The target was holo-[acyl-carrier-protein] synthase from Verrucomicrobiae.

Target sequence: MIFGTGIDIIDVARIGRVHSRWGEKFLNKFLRPDEIKYCQQQADPSPSIAARFAGKEAVSKAFGTGIGEKLNWHDLEIVHHERGRPMVRLHGKAKVLLMELGGKSVHISLSHSDGQAAAMAVLEG

Starting antibody Fv, numbered sequentially along each chain: VH: EVQLVESGGGLVQPGGSLRLSCAASGYTFTDDPINWVRQAPGKGLEWVGWINAGTGKTTYAADFKRRFTFSLDTSKSTAYLQMNSLRAEDTAVYYCAKAELDDRRFYSYIDVWGQGTLVTVSS VL: DIQMTQSPSSLSASVGDRVTITCSASQDIKNALNWYQQKPGKAPKVLIYFADRLGSGVPSRFSGSGSGTDFTLTISSLQPEDFATYYCQQSYSDLWTFGQGTKVEIK

Backbone model:
């Protein structure tokens, strides 16, 4: 059963400008260490960073909470399966929230084109 | 307590040069960009640009790119504004300011301003 | 560059009045709009960031609203300490710009 859905779109250039201005402070506000490492290994990290921003926003909308008291940026981790498919690993409050809602899993899809990154999320129960 | 203190203002002739200092305290200097903003007497605020205190990366507003240069001395937690080829229209109070990054949507704002230092360009 | 236009340029008001100041951007800046207050001879200080979030220690009589291109700063009941100049500023682009300012004076 689908308990919730979320979608988010963000300009990649905007993320690039914030990253240029703020550097590591920006990344540390919403990415976990392994996500930072992955993004910084890319020739241009901005698309990967923007996709993770959009992905975490979409997941938070699927939970119905947004990012805040019940669900923090670092409670979510975007990882890639060995076959390249993006997945969400839940930590801390996100695990608790999933269990409280009676959910089973969260699925994501990420895409970027023409300077935008988009993400959708489905909370399955 | 976060503080920014500008210094180095004064009277200078047209065509001259001047270097302003911005001494920072009360936070990790390399974490947050330093912005420079000026205000001509009786006029509004004008953004000059910013410098990332950790990387030295800069952006200047178009009107200032050729004549103004930002620099840092991280060992002194100090930012500098070098102004060259000064003109009468550069007469202003110059502020340095610490930006902060919103935790939710990651938009920026200025949360701490220095008291400003007056630069007067007159013959 | 993104132009920020404030209206009015100045206004006269009495203590207790509701005051509204508008700010228009030349393009969509989403919610990346800040408001600053500056009293004569003083540095500016942040009032509102992200269009509608109060800065630390800012009284609740100040509020912000709007998104996209049109933004409003409201003072619900003007106090003696609110006579100042107010600036909007966009942080959407890498090149920040301020509005020209709105001076609020005693009537």
């Amino acid at each position: 059963m689908i308990f919730g859905t979320g979608i988010d779109i963000i300009d990649v250039a905007r993320i690039g400008r914030v990253h240029s201005r703020w550097g590591e402070k920006f990344l540390n506000k919403f990415l976990r260490p392994d996500e930072i490492k992955y993004c910084q290994q890319q020739a241009d990290p901005s698309p990967s960073i923007a996709a993770r921003f959009a992905g975490k926003e979409a997941v938070s909308k699927a939970f119905g909470t947004g990012i805040g008291e019940k669900l923090n940026w670092h409670d979510l981790e975007i990882v890639h399966h060995e076959r390249g498919r993006p997945m969400v690993r839940l930590h801390g409050k996100a695990k608790v929230l999933l269990m409280e809602l009676g959910g089973k899993s969260v699925h994501i899809s990420l895409s970027h084109s023409d300077g935008q990154a988009a993400a959708m999320a489905v909370l399955e129960g | 307590e976060v503080q920014l203190v500008e210094s180095g203002g004064g009277l200078v002739q047209p065509g001259g040069s001047l270097r302003l200092s911005c001494a920072a305290s009360g936070y990790t200097f390399t974490d947050d960009p330093i912005n420079w903003v000026r205000q001509a007497p009786g006029k509004g605020l004008e953004w000059v640009g910013w410098i990332n205190a950790g990387t030295g990366k800069t952006t200047y507003a178009a009107d200032f790119k050729r004549r103004f240069t930002f620099s840092l001395d991280t060992s002194k937690s100090t930012a500098y504004l070098q102004m060259n080829s000064l003109r009468a229209e550069d007469t202003a109070v110059y502020y340095c300011a610490k930006a902060e990054l919103d935790d939710r949507r990651f938009y920026s704002y200025i949360d701490v301003w220095g008291q400003g230092t007056l630069v007067t360009v007159s013959s | 560059d993104i132009q920020m236009t404030q209206s009015p340029s100045s206004l006269s008001a009495s203590v207790g009045d509701r005051v509204t100041i508008t700010c228009s951007a030349s393009q969509d800046i989403k919610n990346a709009l800040n408001w600053y207050q500056q009293k004569p001879g003083k540095a500016p200080k942040v009032l509102i960031y992200f269009a509608d979030r109060l800065g630390s220690g800012v009284p609740s009589r100040f509020s912000g609203s709007g998104s996209g291109t049109d933004f409003t700063l409201t003072i619900s009941s003007l106090q003696p300490e609110d006579f100042a100049t107010y600036y909007c500023q966009q942080s959407y682009s890498d090149l920040w710009t301020f509005g020209q300012g709105t001076k609020v004076e005693i009537k």

All structures and binding effects here were predicted by computation, not measured in experiments.

The first variant was heavy-chain D32E/P33V/R105P. Originally, D32 and P33 lay against target W22, D32 formed a salt bridge with target K25, and R105 contacted target R14, F53 and E57. Predicted affinity rose, making this the baseline. E32 kept the salt bridge, V33 reached target R21 as well as W22, and P105 settled against target F26, K29, F30 and F53. Added nonpolar contact may have helped, though this comparison could not say where.

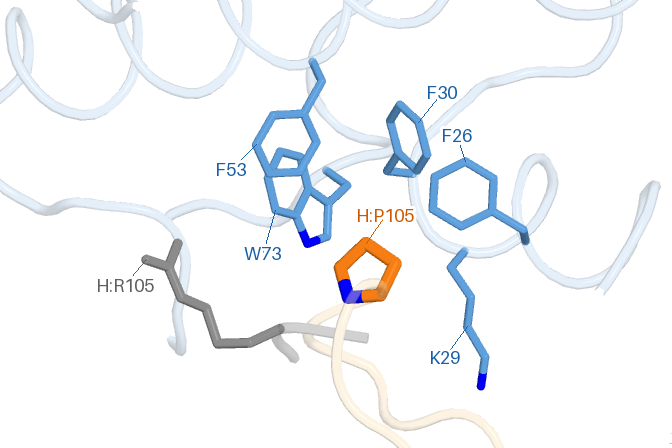
Heavy-chain R105P, with the old side chain gray, the new one orange, and target F26, K29, F30, F53 and W73 blue. Only one of the repeated predictions is pictured each time, with dashes for its possible hydrogen bonds; the text goes by what most predictions agree on, which may be fewer bonds.

Heavy-chain E32D/P105R reversed two of those mutations, at residues touching target K25 and the patch around target F30. Predicted affinity was essentially unchanged, and the baseline stayed. D32 still paired with K25, while heavy-chain F106 took over target K29 and F30. Since only P33V distinguished this variant from the start, valine probably accounted for the earlier predicted gain.

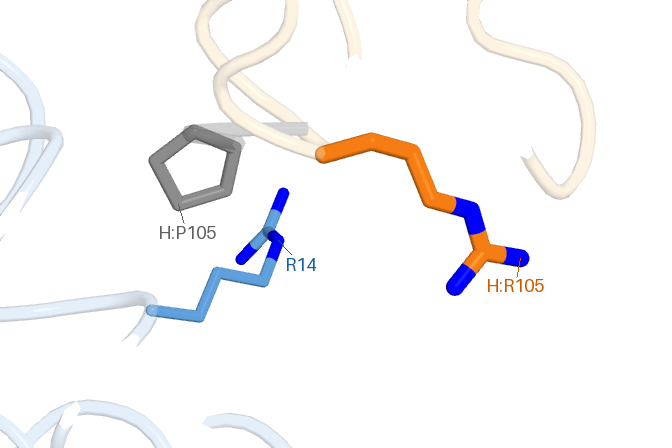
Heavy-chain P105R beside target R14.

In heavy-chain E32D/V33N/E100Y, both outgoing glutamates had paired with target K25, and the valine had rested on target R21 and W22. The variant was predicted to bind more weakly and was dropped. N33 hydrogen-bonded to R21 but left W22, Y100 only grazed the target, and light-chain D94 lost its bonds to R21. Losing two salt bridges and the valine's packing could explain the result.

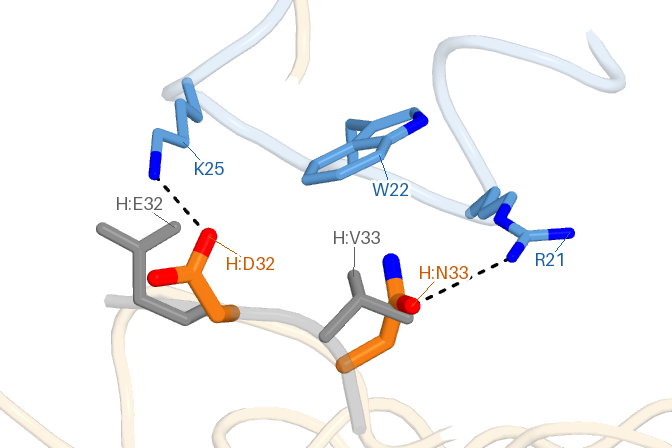
Heavy-chain E32D/V33N with target R21, W22 and K25.

Light-chain S93D/L95P changed two CDR-L3 residues that had no consistent target contact. Predicted binding held level, so neither mutation was kept. D93 gained a salt bridge to target R17, but heavy-chain E100 lost its own to target K25, perhaps an even trade. P95 remained unengaged.

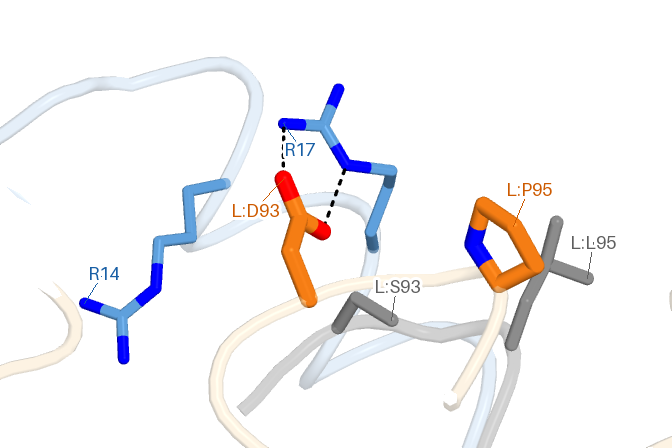
Light-chain S93D/L95P with target R14 and R17.

Heavy-chain N35D/A99E introduced two acids. N35, in CDR-H1, had made no lasting contact, while A99, in CDR-H3, had touched target W22. The result was a predicted gain, and both joined the baseline. Each formed a salt bridge with target R21, and E99 retained the W22 contact. Arginine's broad, positively charged tip can engage several carboxylates, which probably suited this pair.

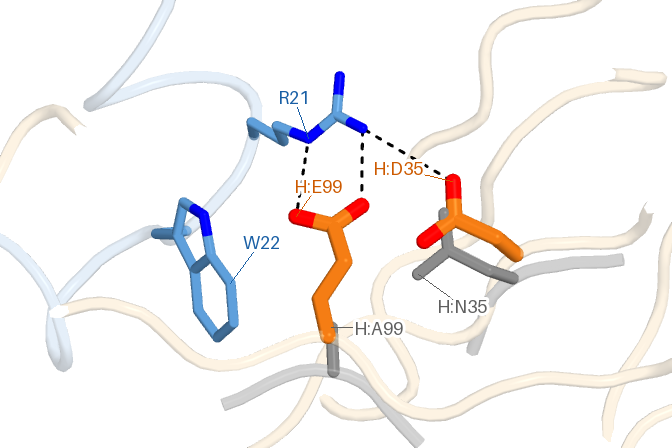
Heavy-chain N35D/A99E with target R21 and W22.

Next came heavy-chain D31Q/V33S/P105V. D31 had only brushed the target, V33 had covered target R21 and W22, and P105 had nestled among target F26, K29, F30, F53 and W73. Predicted affinity fell, leaving the baseline in place. Q31 stayed peripheral, S33 lost R21, and V105 left the aromatic patch. Because replacing the proline had been tolerated earlier, the small, polar serine was a plausible cause, though it was not tested alone.

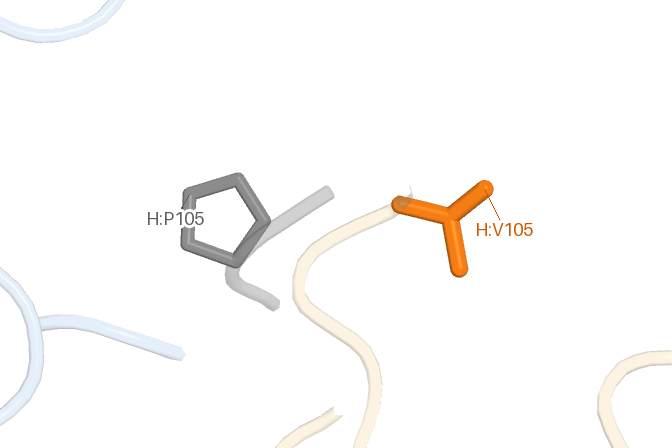
Heavy-chain P105V, with no target residue near enough to be drawn.

Heavy-chain E100S/L101F was combined with light-chain D94E. E100 had skimmed target W22, L101 had lain against target W22, F26 and K29, and D94 had bonded to target R21. This brought a predicted loss and was set aside. F101 added target K25 but lost the backbone hydrogen bond to K29, and E94 scarcely reached R21. Heavy-chain P105 also shed contacts, suggesting that the bulkier ring disturbed the loop.

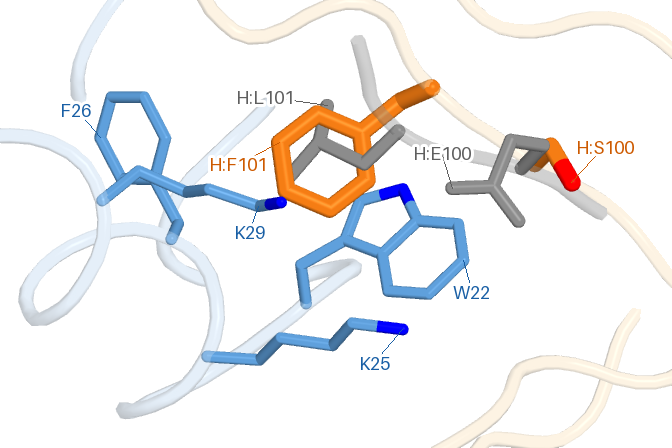
Heavy-chain E100S/L101F with target W22, K25, F26 and K29.

Heavy-chain D31G/N52L/L101Y replaced the same leucine, the peripheral D31, and CDR-H2's N52, which had hydrogen-bonded to the backbone of target R21. Predicted affinity fell sharply, and the variant was discarded. Y101 made hydrogen bonds to the target backbone at K25 and F26, but heavy-chain P105 again lost packing. L52 had no polar group to replace asparagine's bond. Either disruption may have outweighed the new contacts.

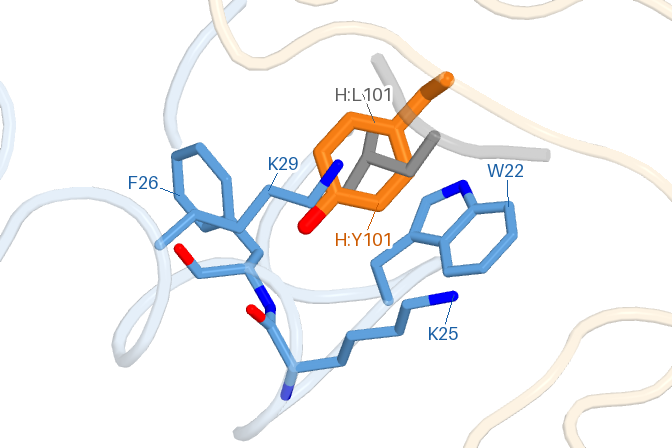
Heavy-chain L101Y with target W22, K25, F26 and K29.

Heavy-chain E32Y/D35I/E99L exchanged three acids for uncharged residues. E32 had paired with target K25, and D35 and E99 with target R21. The variant was predicted to bind far more weakly and was not kept. No reliable bound arrangement emerged, so its contacts were unknown. Removing three partners for the target's positive charges was the likely problem.

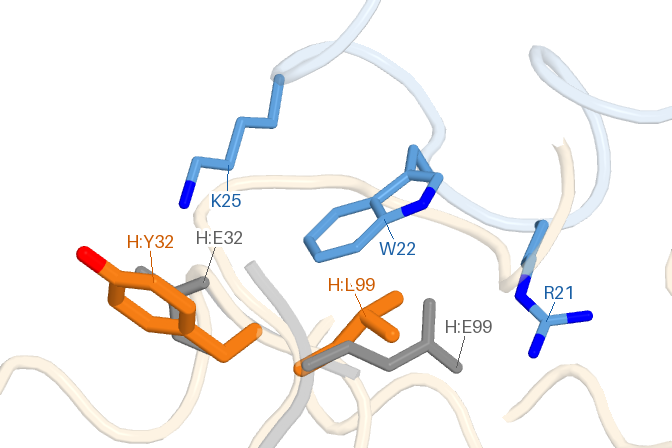
Heavy-chain E32Y/E99L overlaid on the baseline pose, with target R21, W22 and K25.

Heavy-chain L101I/S108T altered two residues that rested on target W22, with L101 also touching target F26 and K29. Predicted affinity hardly moved, and the baseline stood. I101 retained W22, F26 and the backbone hydrogen bond to K29. T108 eased away from W22, while heavy-chain D103 gained a salt bridge to K29. Isoleucine, as large and nonpolar as leucine, apparently did much the same job.

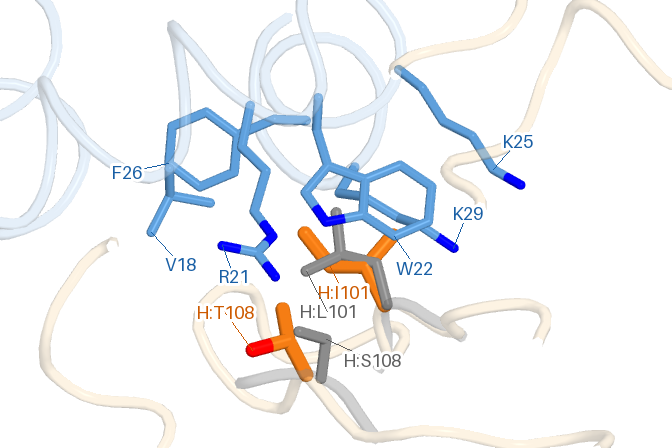
Heavy-chain L101I/S108T with target residues including W22, F26 and K29.

Heavy-chain E32D/E100K/L101E rearranged charges in this region. E32 had paired with target K25, E100 had made only glancing contact, and L101 had covered target W22, F26 and K29. A large predicted loss ruled the variant out. E101 formed salt bridges with K25 and K29 but abandoned F26, and K100 found no stable partner. Burying a carboxylate beside aromatic rings may have been costly, as may adding lysine near a positive surface.

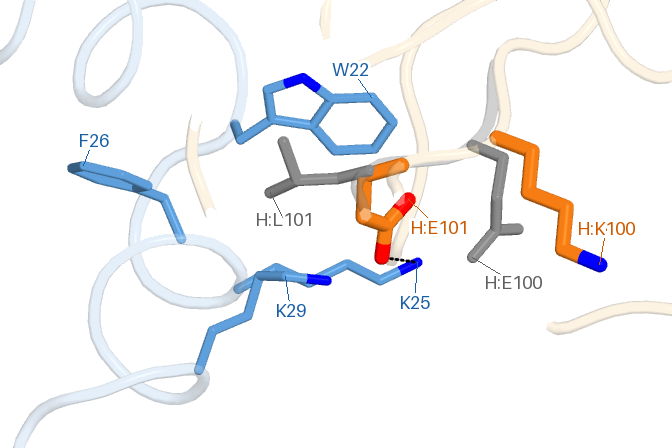
Heavy-chain E100K/L101E with target W22, K25, F26 and K29.

Heavy-chain F106L came with light-chain K30R. F106 had sat against target I10, R14, I15, V18 and F53, whereas K30 had no regular contact. This variant was predicted to bind more tightly and became the baseline. L106 exchanged I15 for target F26 and hydrogen-bonded through its backbone to R14, while a heavy-chain D103 salt bridge to target K29 appeared and one from heavy-chain R104 to target E57 vanished. R30 lay near the similarly charged R14, so a better fit for leucine seemed the likelier explanation, although neither mutation was isolated.

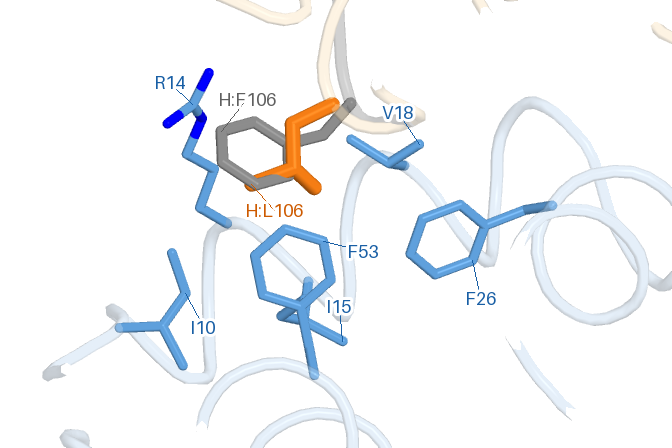
Heavy-chain F106L with target I10, R14, I15, V18, F26 and F53.

In light-chain Y92A/D94E, the tyrosine had leaned on target R14 and the aspartate had bonded to target R21. Predicted binding was about the same, and the baseline was retained. A92 lost its contact, and E94 only brushed target R17 and R21. Light-chain R30 now rested against R14, but the contacts did not clearly explain why the losses cost so little.

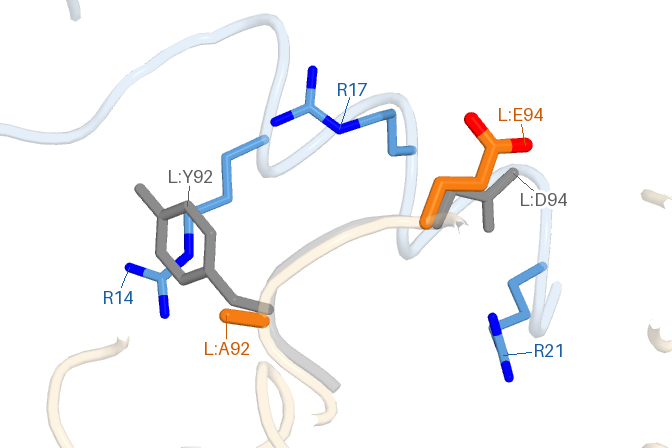
Light-chain Y92A/D94E with target R14, R17 and R21.

Heavy-chain N52V/L101I/D102G followed. N52 had bonded to target R21's backbone, L101 had spanned target W22, K25, F26 and K29, and D102 had just reached K29. Predicted affinity fell steeply, and the variant was rejected. V52 touched R21 without the hydrogen bond, I101 lost its backbone bond to K29, and heavy-chain D35 and D103 lost salt bridges. With isoleucine tolerated earlier, suspicion fell on the missing asparagine or on glycine loosening the loop.

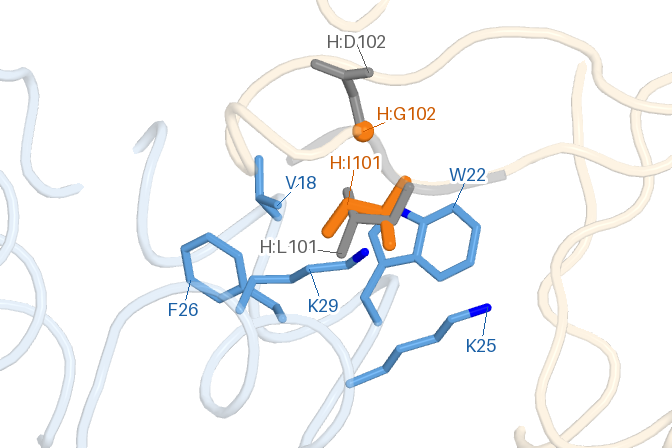
Heavy-chain L101I/D102G with target V18, W22, K25, F26 and K29.

The best design carried heavy-chain D32E/P33V/N35D/A99E/R105P/F106L and light-chain K30R, and was predicted to bind far more tightly than the start.

Final sequences: VH: EVQLVESGGGLVQPGGSLRLSCAASGYTFTDEVIDWVRQAPGKGLEWVGWINAGTGKTTYAADFKRRFTFSLDTSKSTAYLQMNSLRAEDTAVYYCAKEELDDRPLYSYIDVWGQGTLVTVSS VL: DIQMTQSPSSLSASVGDRVTITCSASQDIRNALNWYQQKPGKAPKVLIYFADRLGSGVPSRFSGSGSGTDFTLTISSLQPEDFATYYCQQSYSDLWTFGQGTKVEIK

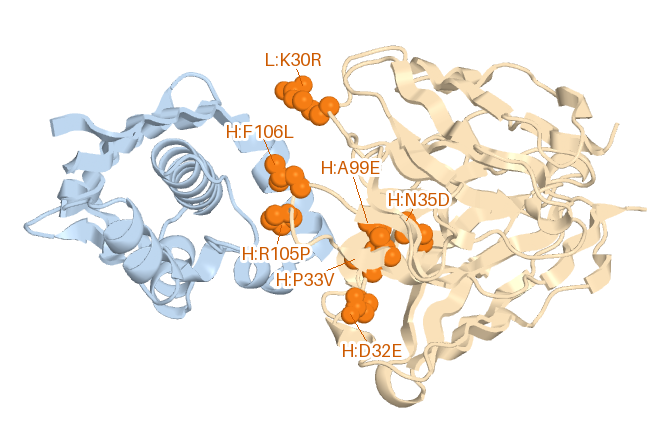
The final complex, with the target pale blue, the binder pale orange, and side chains changed from the start as orange spheres.

Overall, the predictions favored acids facing the target's positive charges and moderately sized nonpolar residues against its aromatic rings. On the heavy chain, that meant acids at 35 and 99 for target R21, either acid at 32 for target K25, valine at 33 against R21 and W22, and asparagine at 52 for R21's backbone. Leucine suited heavy-chain 101 and 106, while proline at 105 was optional and the light-chain positions tested seemed forgiving. The predictions disfavored combinations that stripped those acids, made heavy-chain 33 polar or 52 nonpolar, or put a ring or a charge at 101, even when new hydrogen bonds or salt bridges appeared.